Interviewer: What is the target, and where does the binder sit on it?

Designer: The target is YoeB, a putative bacterial mRNA interferase. The binder, a nanobody, is modelled against a largely hydrophobic stretch of strands and the neighbouring loops. Every structure and binding outcome here is computed rather than measured.

Interviewer: The target sequence is: MIYTIITSKSAEDVIKKWKKSNPKLFKKYQKIYHELVDHPRTGIGHPEALVGGNSILYSRHITAHDRIIYEIHDDVITVLILDVEGHYNDK

The starting nanobody is: QLQLVESGGGLVQAGGSMRLSCAASRNIDDYTMGWHRQAPGKQRELVAKIIQTQPFYADSVKGRFTISRDNTKNTVYLQMNSLKVEDTAVYYCAAREFGYSEDYWGQGTQVTVSS

In silico complex, binder last:
Amino acid sequence: MIYTIITSKSAEDVIKKWKKSNPKLFKKYQKIYHELVDHPRTGIGHPEALVGGNSILYSRHITAHDRIIYEIHDDVITVLILDVEGHYNDK
Amino acid sequence: QLQLVESGGGLVQAGGSMRLSCAASRNIDDYTMGWHRQAPGKQRELVAKIIQTQPFYADSVKGRFTISRDNTKNTVYLQMNSLKVEDTAVYYCAAREFGYSEDYWGQGTQVTVSS
Repeated sequence: MIYTIITSKSAEDVIKKWKKSNPKLFKKYQKIYHELVDHPRTGIGHPEALVGGNSILYSRHITAHDRIIYEIHDDVITVLILDVEGHYNDK
Repeated sequence: QLQLVESGGGLVQAGGSMRLSCAASRNIDDYTMGWHRQAPGKQRELVAKIIQTQPFYADSVKGRFTISRDNTKNTVYLQMNSLKVEDTAVYYCAAREFGYSEDYWGQGTQVTVSS
């Protein structure tokens, strides 16, 4: 199945920064992005449904400290990437 | 808690147009907003949703209905053109905040399309 990807403004800003400042991280993001298009619930970074997220909210690790947080909208075959540096208890 | 109030429903002749409004009790910038409908004896079905700025439509309404939002008025609209009798239903506004799983629903507005 082919999912449409929508990215929040804040996540886009961070990804643009990675493209310039951390090319290896950007490459890992691109691999995750491709997986979200084809199979949003499986792949690298230990995809996990978030507790209380009703199987809509997922996270994947992208670094030791950072997670990609995203919503899966199966009814419209779309993924919304909310945050790419997210930690629920970071602050 | 987010409250949603639909308005604009009523009786319309087939081929006609109608615009529904959904007023939200707070800012909706970070919400996915949508319209669902339920005809008598049928399950509630998605009509349209808007994720961030991107609209999505059920196949049965593509090309005839347009969802839009005016975040300065905390309002979501459904413009319905070329209405058909099979569009007759109670229309519900729905919302879900980004990163949350709880859906908020309005109480619905009746749309009746006569032939």

With sequential numbering along each chain, rather than an antibody scheme, what touches what?

Designer: In the binder's CDR2, I51, Q52, Q54 and F56 gather around target I6, while K49 meets target H73, D75 and V76. In CDR3, F98 rests on target L80 and L82, and G99 and S101 hydrogen-bond to target E71 and G52, respectively.

Interviewer: The first trial is E102->Y in the binder. Is that an improvement or a regression?

Designer: A large predicted regression. E102, in CDR3, has no steady contact with the target, yet with tyrosine there the complex cannot be modelled reliably. The contacts don't explain why. The starting sequence remains the working design.

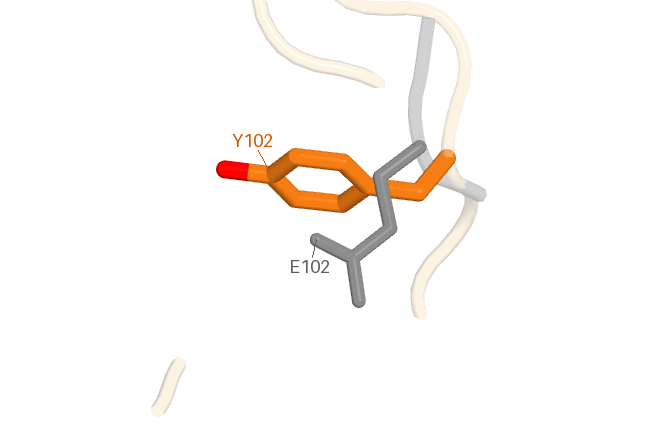
Binder E102->Y, with the old side chain gray and the new one orange; target residues, blue in close-ups, are too distant to appear here. The close-ups each come from a single predicted structure, whose polar contacts are dashed; the text goes by what most predictions agree on, which may be fewer bonds.

Interviewer: Can F98->W be regarded as beneficial for engaging the target?

Designer: No, it is predicted to be detrimental. Tryptophan lies against target L80 and L82 just as phenylalanine does. The larger ring finds no new partner and may be harder to accommodate, so it is dropped.

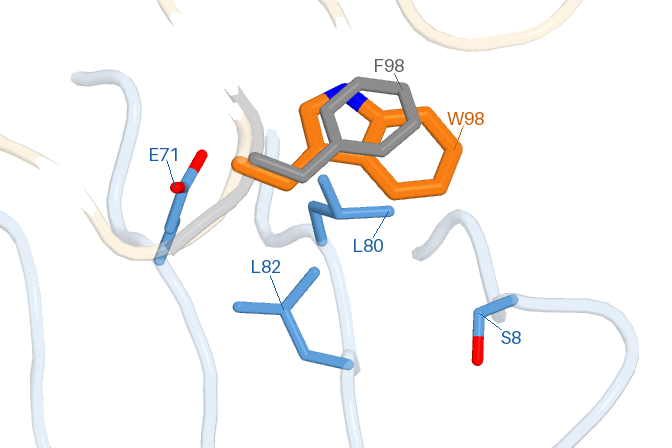
Binder F98->W beside target S8, E71, L80 and L82.

Interviewer: Would F98->M be expected to raise or lower binding?

Designer: Raise it, most likely. Methionine keeps the contact with target L80 but loses L82. Perhaps a slim, flexible hydrophobic chain settles against this leucine surface more comfortably than a rigid ring. M98 joins the working design.

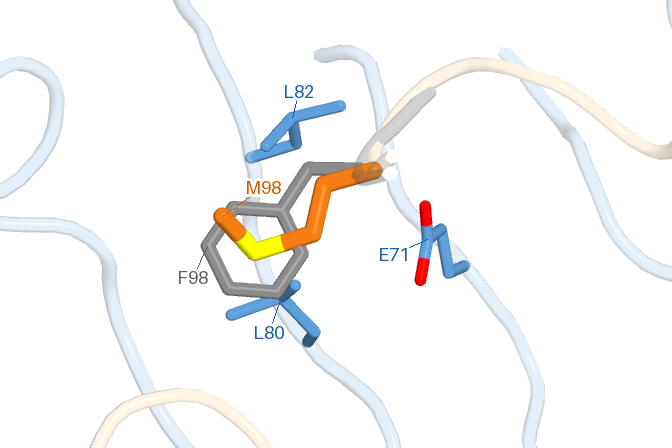
Binder F98->M beside target E71, L80 and L82.

Interviewer: Would ordering Q52->Y give me a better binder than I have now?

Designer: Yes, a better one by prediction, and it carries forward. In the working design, glutamine touches target I6 and L80. Tyrosine keeps those and reaches target S8, plausibly because its ring covers more of the surface. Elsewhere, binder M98 picks up target L82, while binder I51 loses target T78.

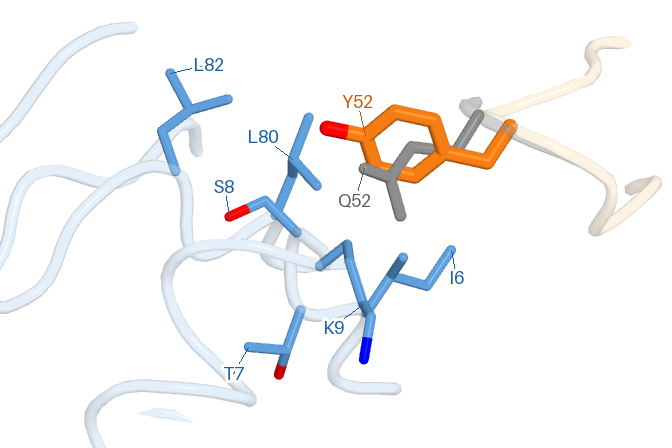
Binder Q52->Y among target I6, T7, S8, K9, L80 and L82.

Interviewer: Is G99->E an improvement or a regression over the working design?

Designer: A severe regression in predicted binding. Glycine's backbone hydrogen-bonds to target E71, whereas the variant has no dependable placement. Glutamate may crowd this spot or be repelled by E71's negative charge. G99 stays.

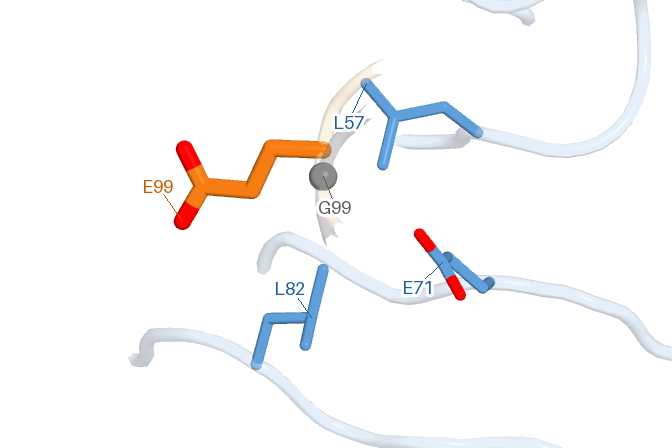
Binder G99->E near target L57, E71 and L82.

Interviewer: Does F56->M benefit the interaction?

Designer: No, it is modelled as highly detrimental and is discarded. Binder F56 spans target I6, V76 and T78. Methionine still meets V76 and T78 but loses I6, suggesting that it cannot cover the patch as the flat ring does.

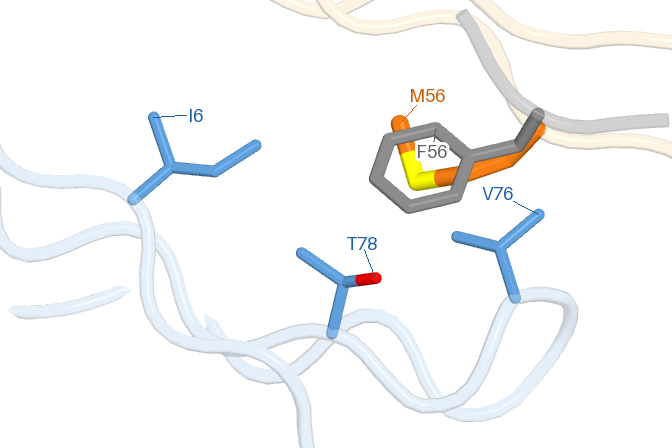
Binder F56->M with target I6, V76 and T78.

Interviewer: Should S101->Y raise or lower binding?

Designer: Neither; predicted binding is about the same. Serine hydrogen-bonds to the backbone of target G52 and touches G53. Tyrosine simply leans on G52, and binder R96 loses a contact with target I56. The new packing may offset those losses, but the working design keeps serine.

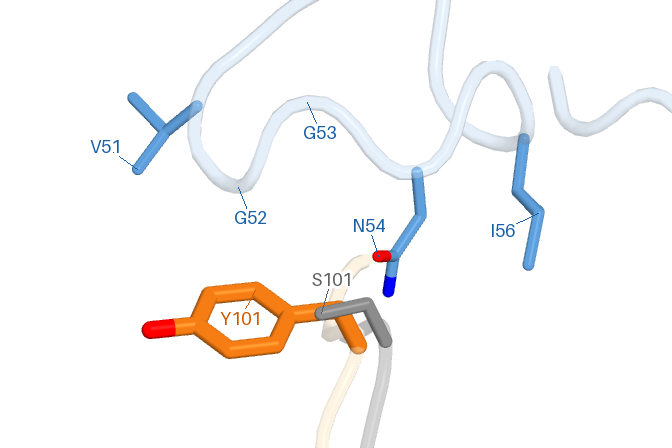
Binder S101->Y beside target V51, G52, G53, N54 and I56.

Interviewer: Would I get a better binder by ordering F56->L?

Designer: No, a far worse one is predicted. Phenylalanine's packing against target I6, V76 and T78 gives way to a complex with no trustworthy arrangement. Leucine is hydrophobic too, so that property alone seems insufficient. F56 stays.

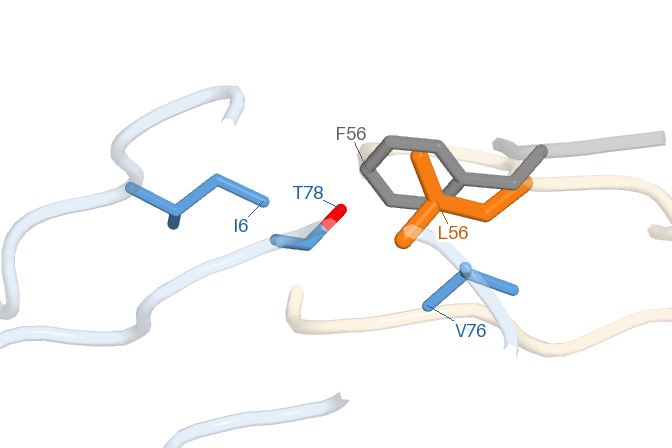
Binder F56->L with target I6, V76 and T78.

Interviewer: For binding, is F56->H a step forward or back?

Designer: A long step back in the prediction, so it is not kept. Histidine holds on to target V76 and T78 but loses I6. Its ring is smaller and more polar, probably a poor match for this mostly nonpolar patch.

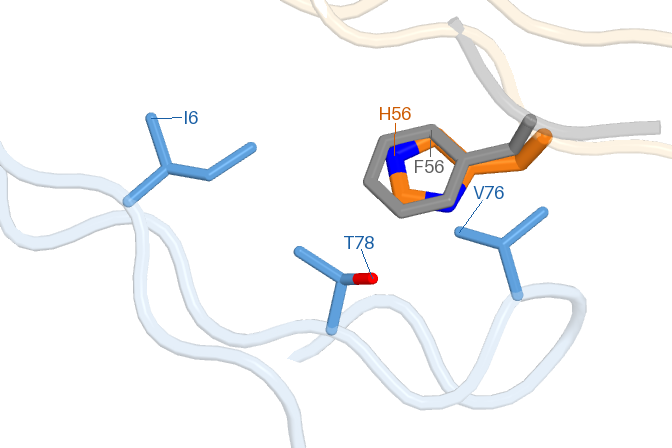
Binder F56->H with target I6, V76 and T78.

Interviewer: Can K49->F be counted as a helpful mutation?

Designer: No, it is predicted to be very harmful. Lysine forms a salt bridge with target D75, hydrogen-bonds to H73 and touches V76. With phenylalanine, no convincing bound arrangement emerges, plausibly because the ring supplies neither the charge nor the hydrogen bond. K49 remains.

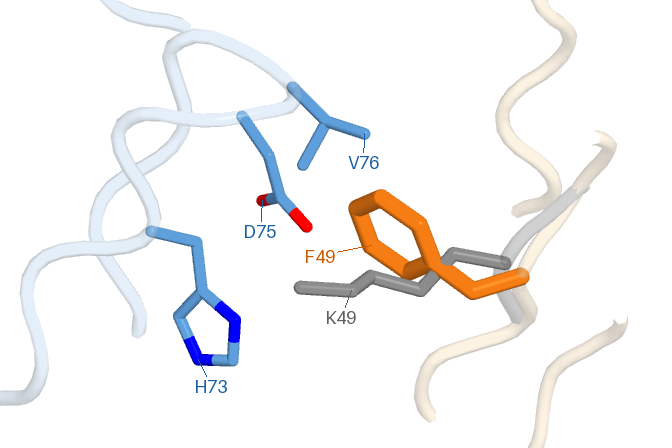
Binder K49->F, laid onto the earlier design's pose, with target H73, D75 and V76.

Interviewer: Which way would you expect F56->I to move binding?

Designer: Sharply down, by prediction. Where phenylalanine covers target I6, V76 and T78, the isoleucine variant cannot be placed with confidence. A branched chain presumably fails to reproduce the ring's broad face. The working design is unchanged.

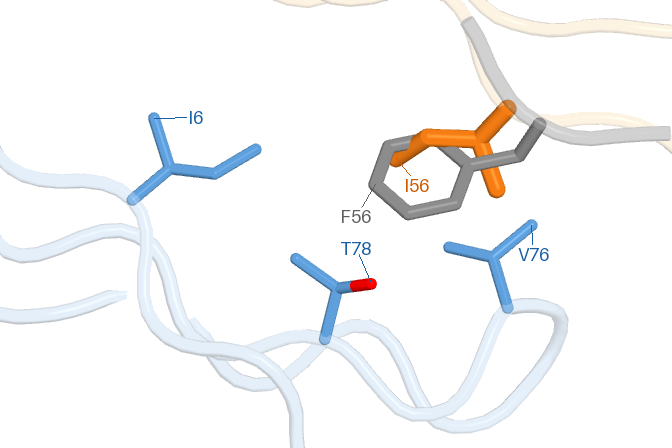
Binder F56->I with target I6, V76 and T78.

Interviewer: Would ordering E97->R get me a better binder?

Designer: Yes, it is computed to be better, and R97 enters the working design. Both side chains only graze target E71, so the contacts don't account for the gain. Replacing a negative charge with a positive one near that glutamate may help, but that is an inference.

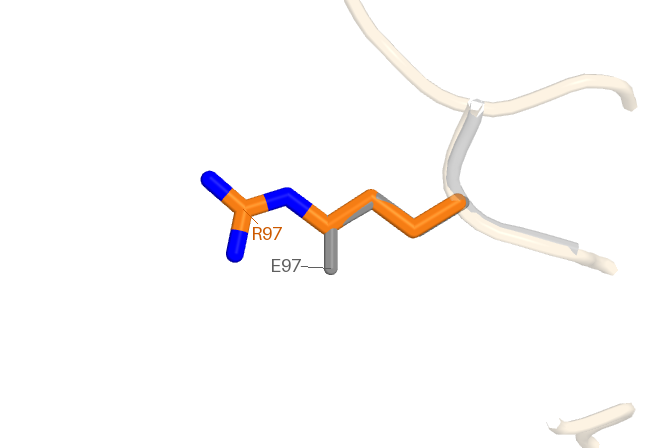
Binder E97->R, with no target residue close enough to be drawn.

Interviewer: Is S101->T an improvement or a regression?

Designer: Neither; it is predicted to perform on par. Threonine's hydroxyl preserves the hydrogen bond to the backbone of target G52, and the G53 contact persists. It also reaches target L57, with no evident benefit, so serine stays.

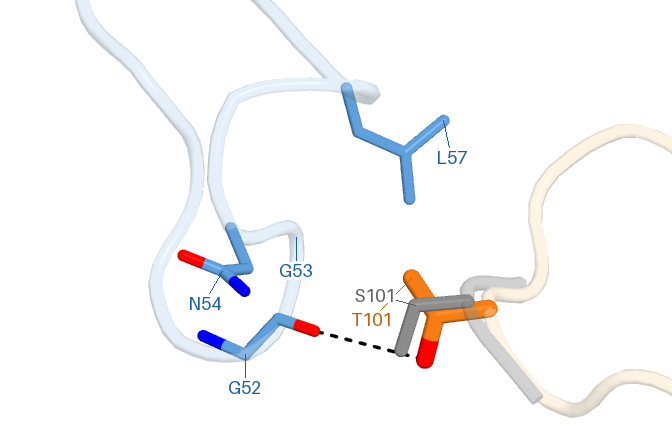
Binder S101->T beside target G52, G53, N54 and L57.

Interviewer: Is S101->G beneficial for engaging the target?

Designer: No, it is inconsequential in the model and is not adopted. The serine side chain and its contact with target G53 disappear, but glycine hydrogen-bonds to target G52, backbone to backbone. This loop seems able to accept quite different partners.

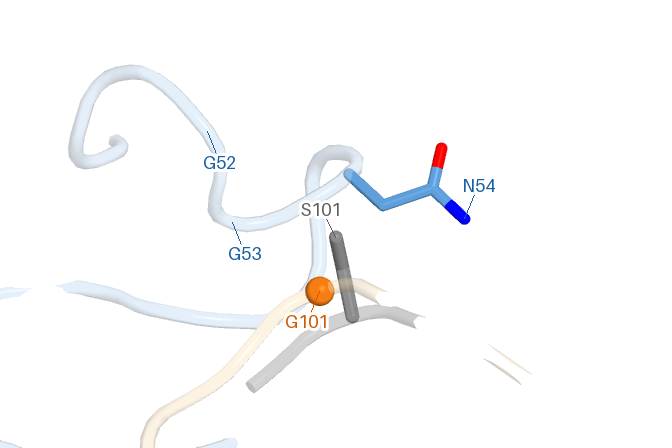
Binder S101->G beside target G52, G53 and N54.

Interviewer: Would F56->V strengthen or weaken binding?

Designer: Weaken it greatly, the prediction says. Valine retains target V76 but loses I6 and T78, probably because it is too short. Binder I51 regains target T78 and binder Y52 hydrogen-bonds to the backbone of target K9, but these do not compensate. F56 is retained.

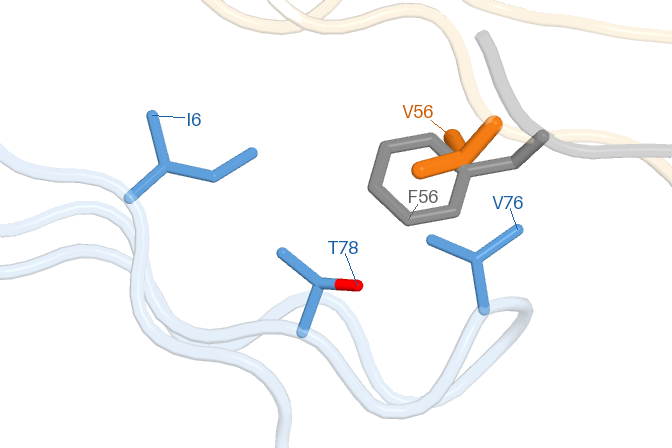
Binder F56->V with target I6, V76 and T78.

Interviewer: If I order F56->Y, do I get a better binder?

Designer: No, a worse one is expected, though the drop is smaller than with the other replacements here. Tyrosine preserves the packing against target I6, V76 and T78 and adds a hydrogen bond to T78. Accommodating its hydroxyl may cost more than that bond returns, so phenylalanine stays.

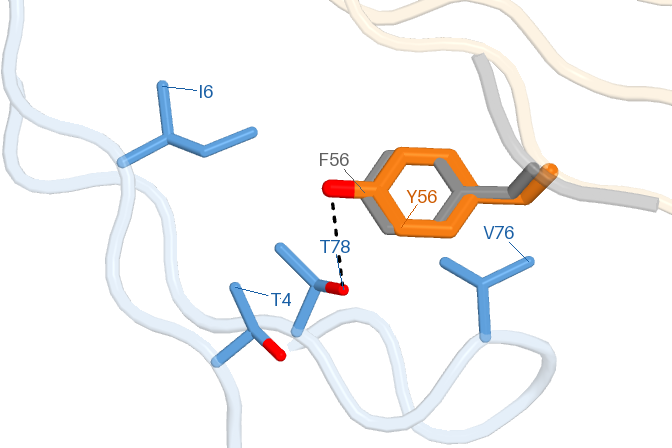
Binder F56->Y with target T4, I6, V76 and T78.

Interviewer: Which design comes out best overall?

Designer: The one carrying Q52->Y + E97->R + F98->M. Its predicted binding is far better than the start's, and its interface is modelled with confidence.

Its sequence is: QLQLVESGGGLVQAGGSMRLSCAASRNIDDYTMGWHRQAPGKQRELVAKIIYTQPFYADSVKGRFTISRDNTKNTVYLQMNSLKVEDTAVYYCAARRMGYSEDYWGQGTQVTVSS

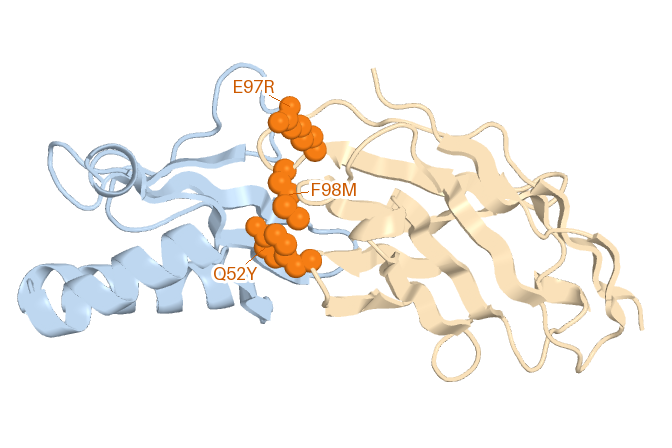
The whole final complex, with the target pale blue, the binder pale orange and the side chains that differ from the start as orange spheres.

Interviewer: So what does this target want from a binder?

Designer: The predictions favor well-fitted hydrophobic cover for its strands. In CDR2, that means phenylalanine at 56 across target I6, V76 and T78, and tyrosine at 52 over target I6, S8 and L80, with binder I51 and Q54 packing alongside. In CDR3, flexible methionine at 98 suits target L80 and L82 better than either ring tried.

Around that core, they favor lysine at binder 49 for target D75, and arginine at 97 and glycine at 99 near target E71. Binder position 101 is tolerant, with serine, threonine, glycine and tyrosine faring alike.

They argue against replacing binder F56, even with a close relative, and against tryptophan at 98, glutamate at 99 or phenylalanine at 49. They also disfavor tyrosine at 102, even though the glutamate it replaces has no steady contact with the target.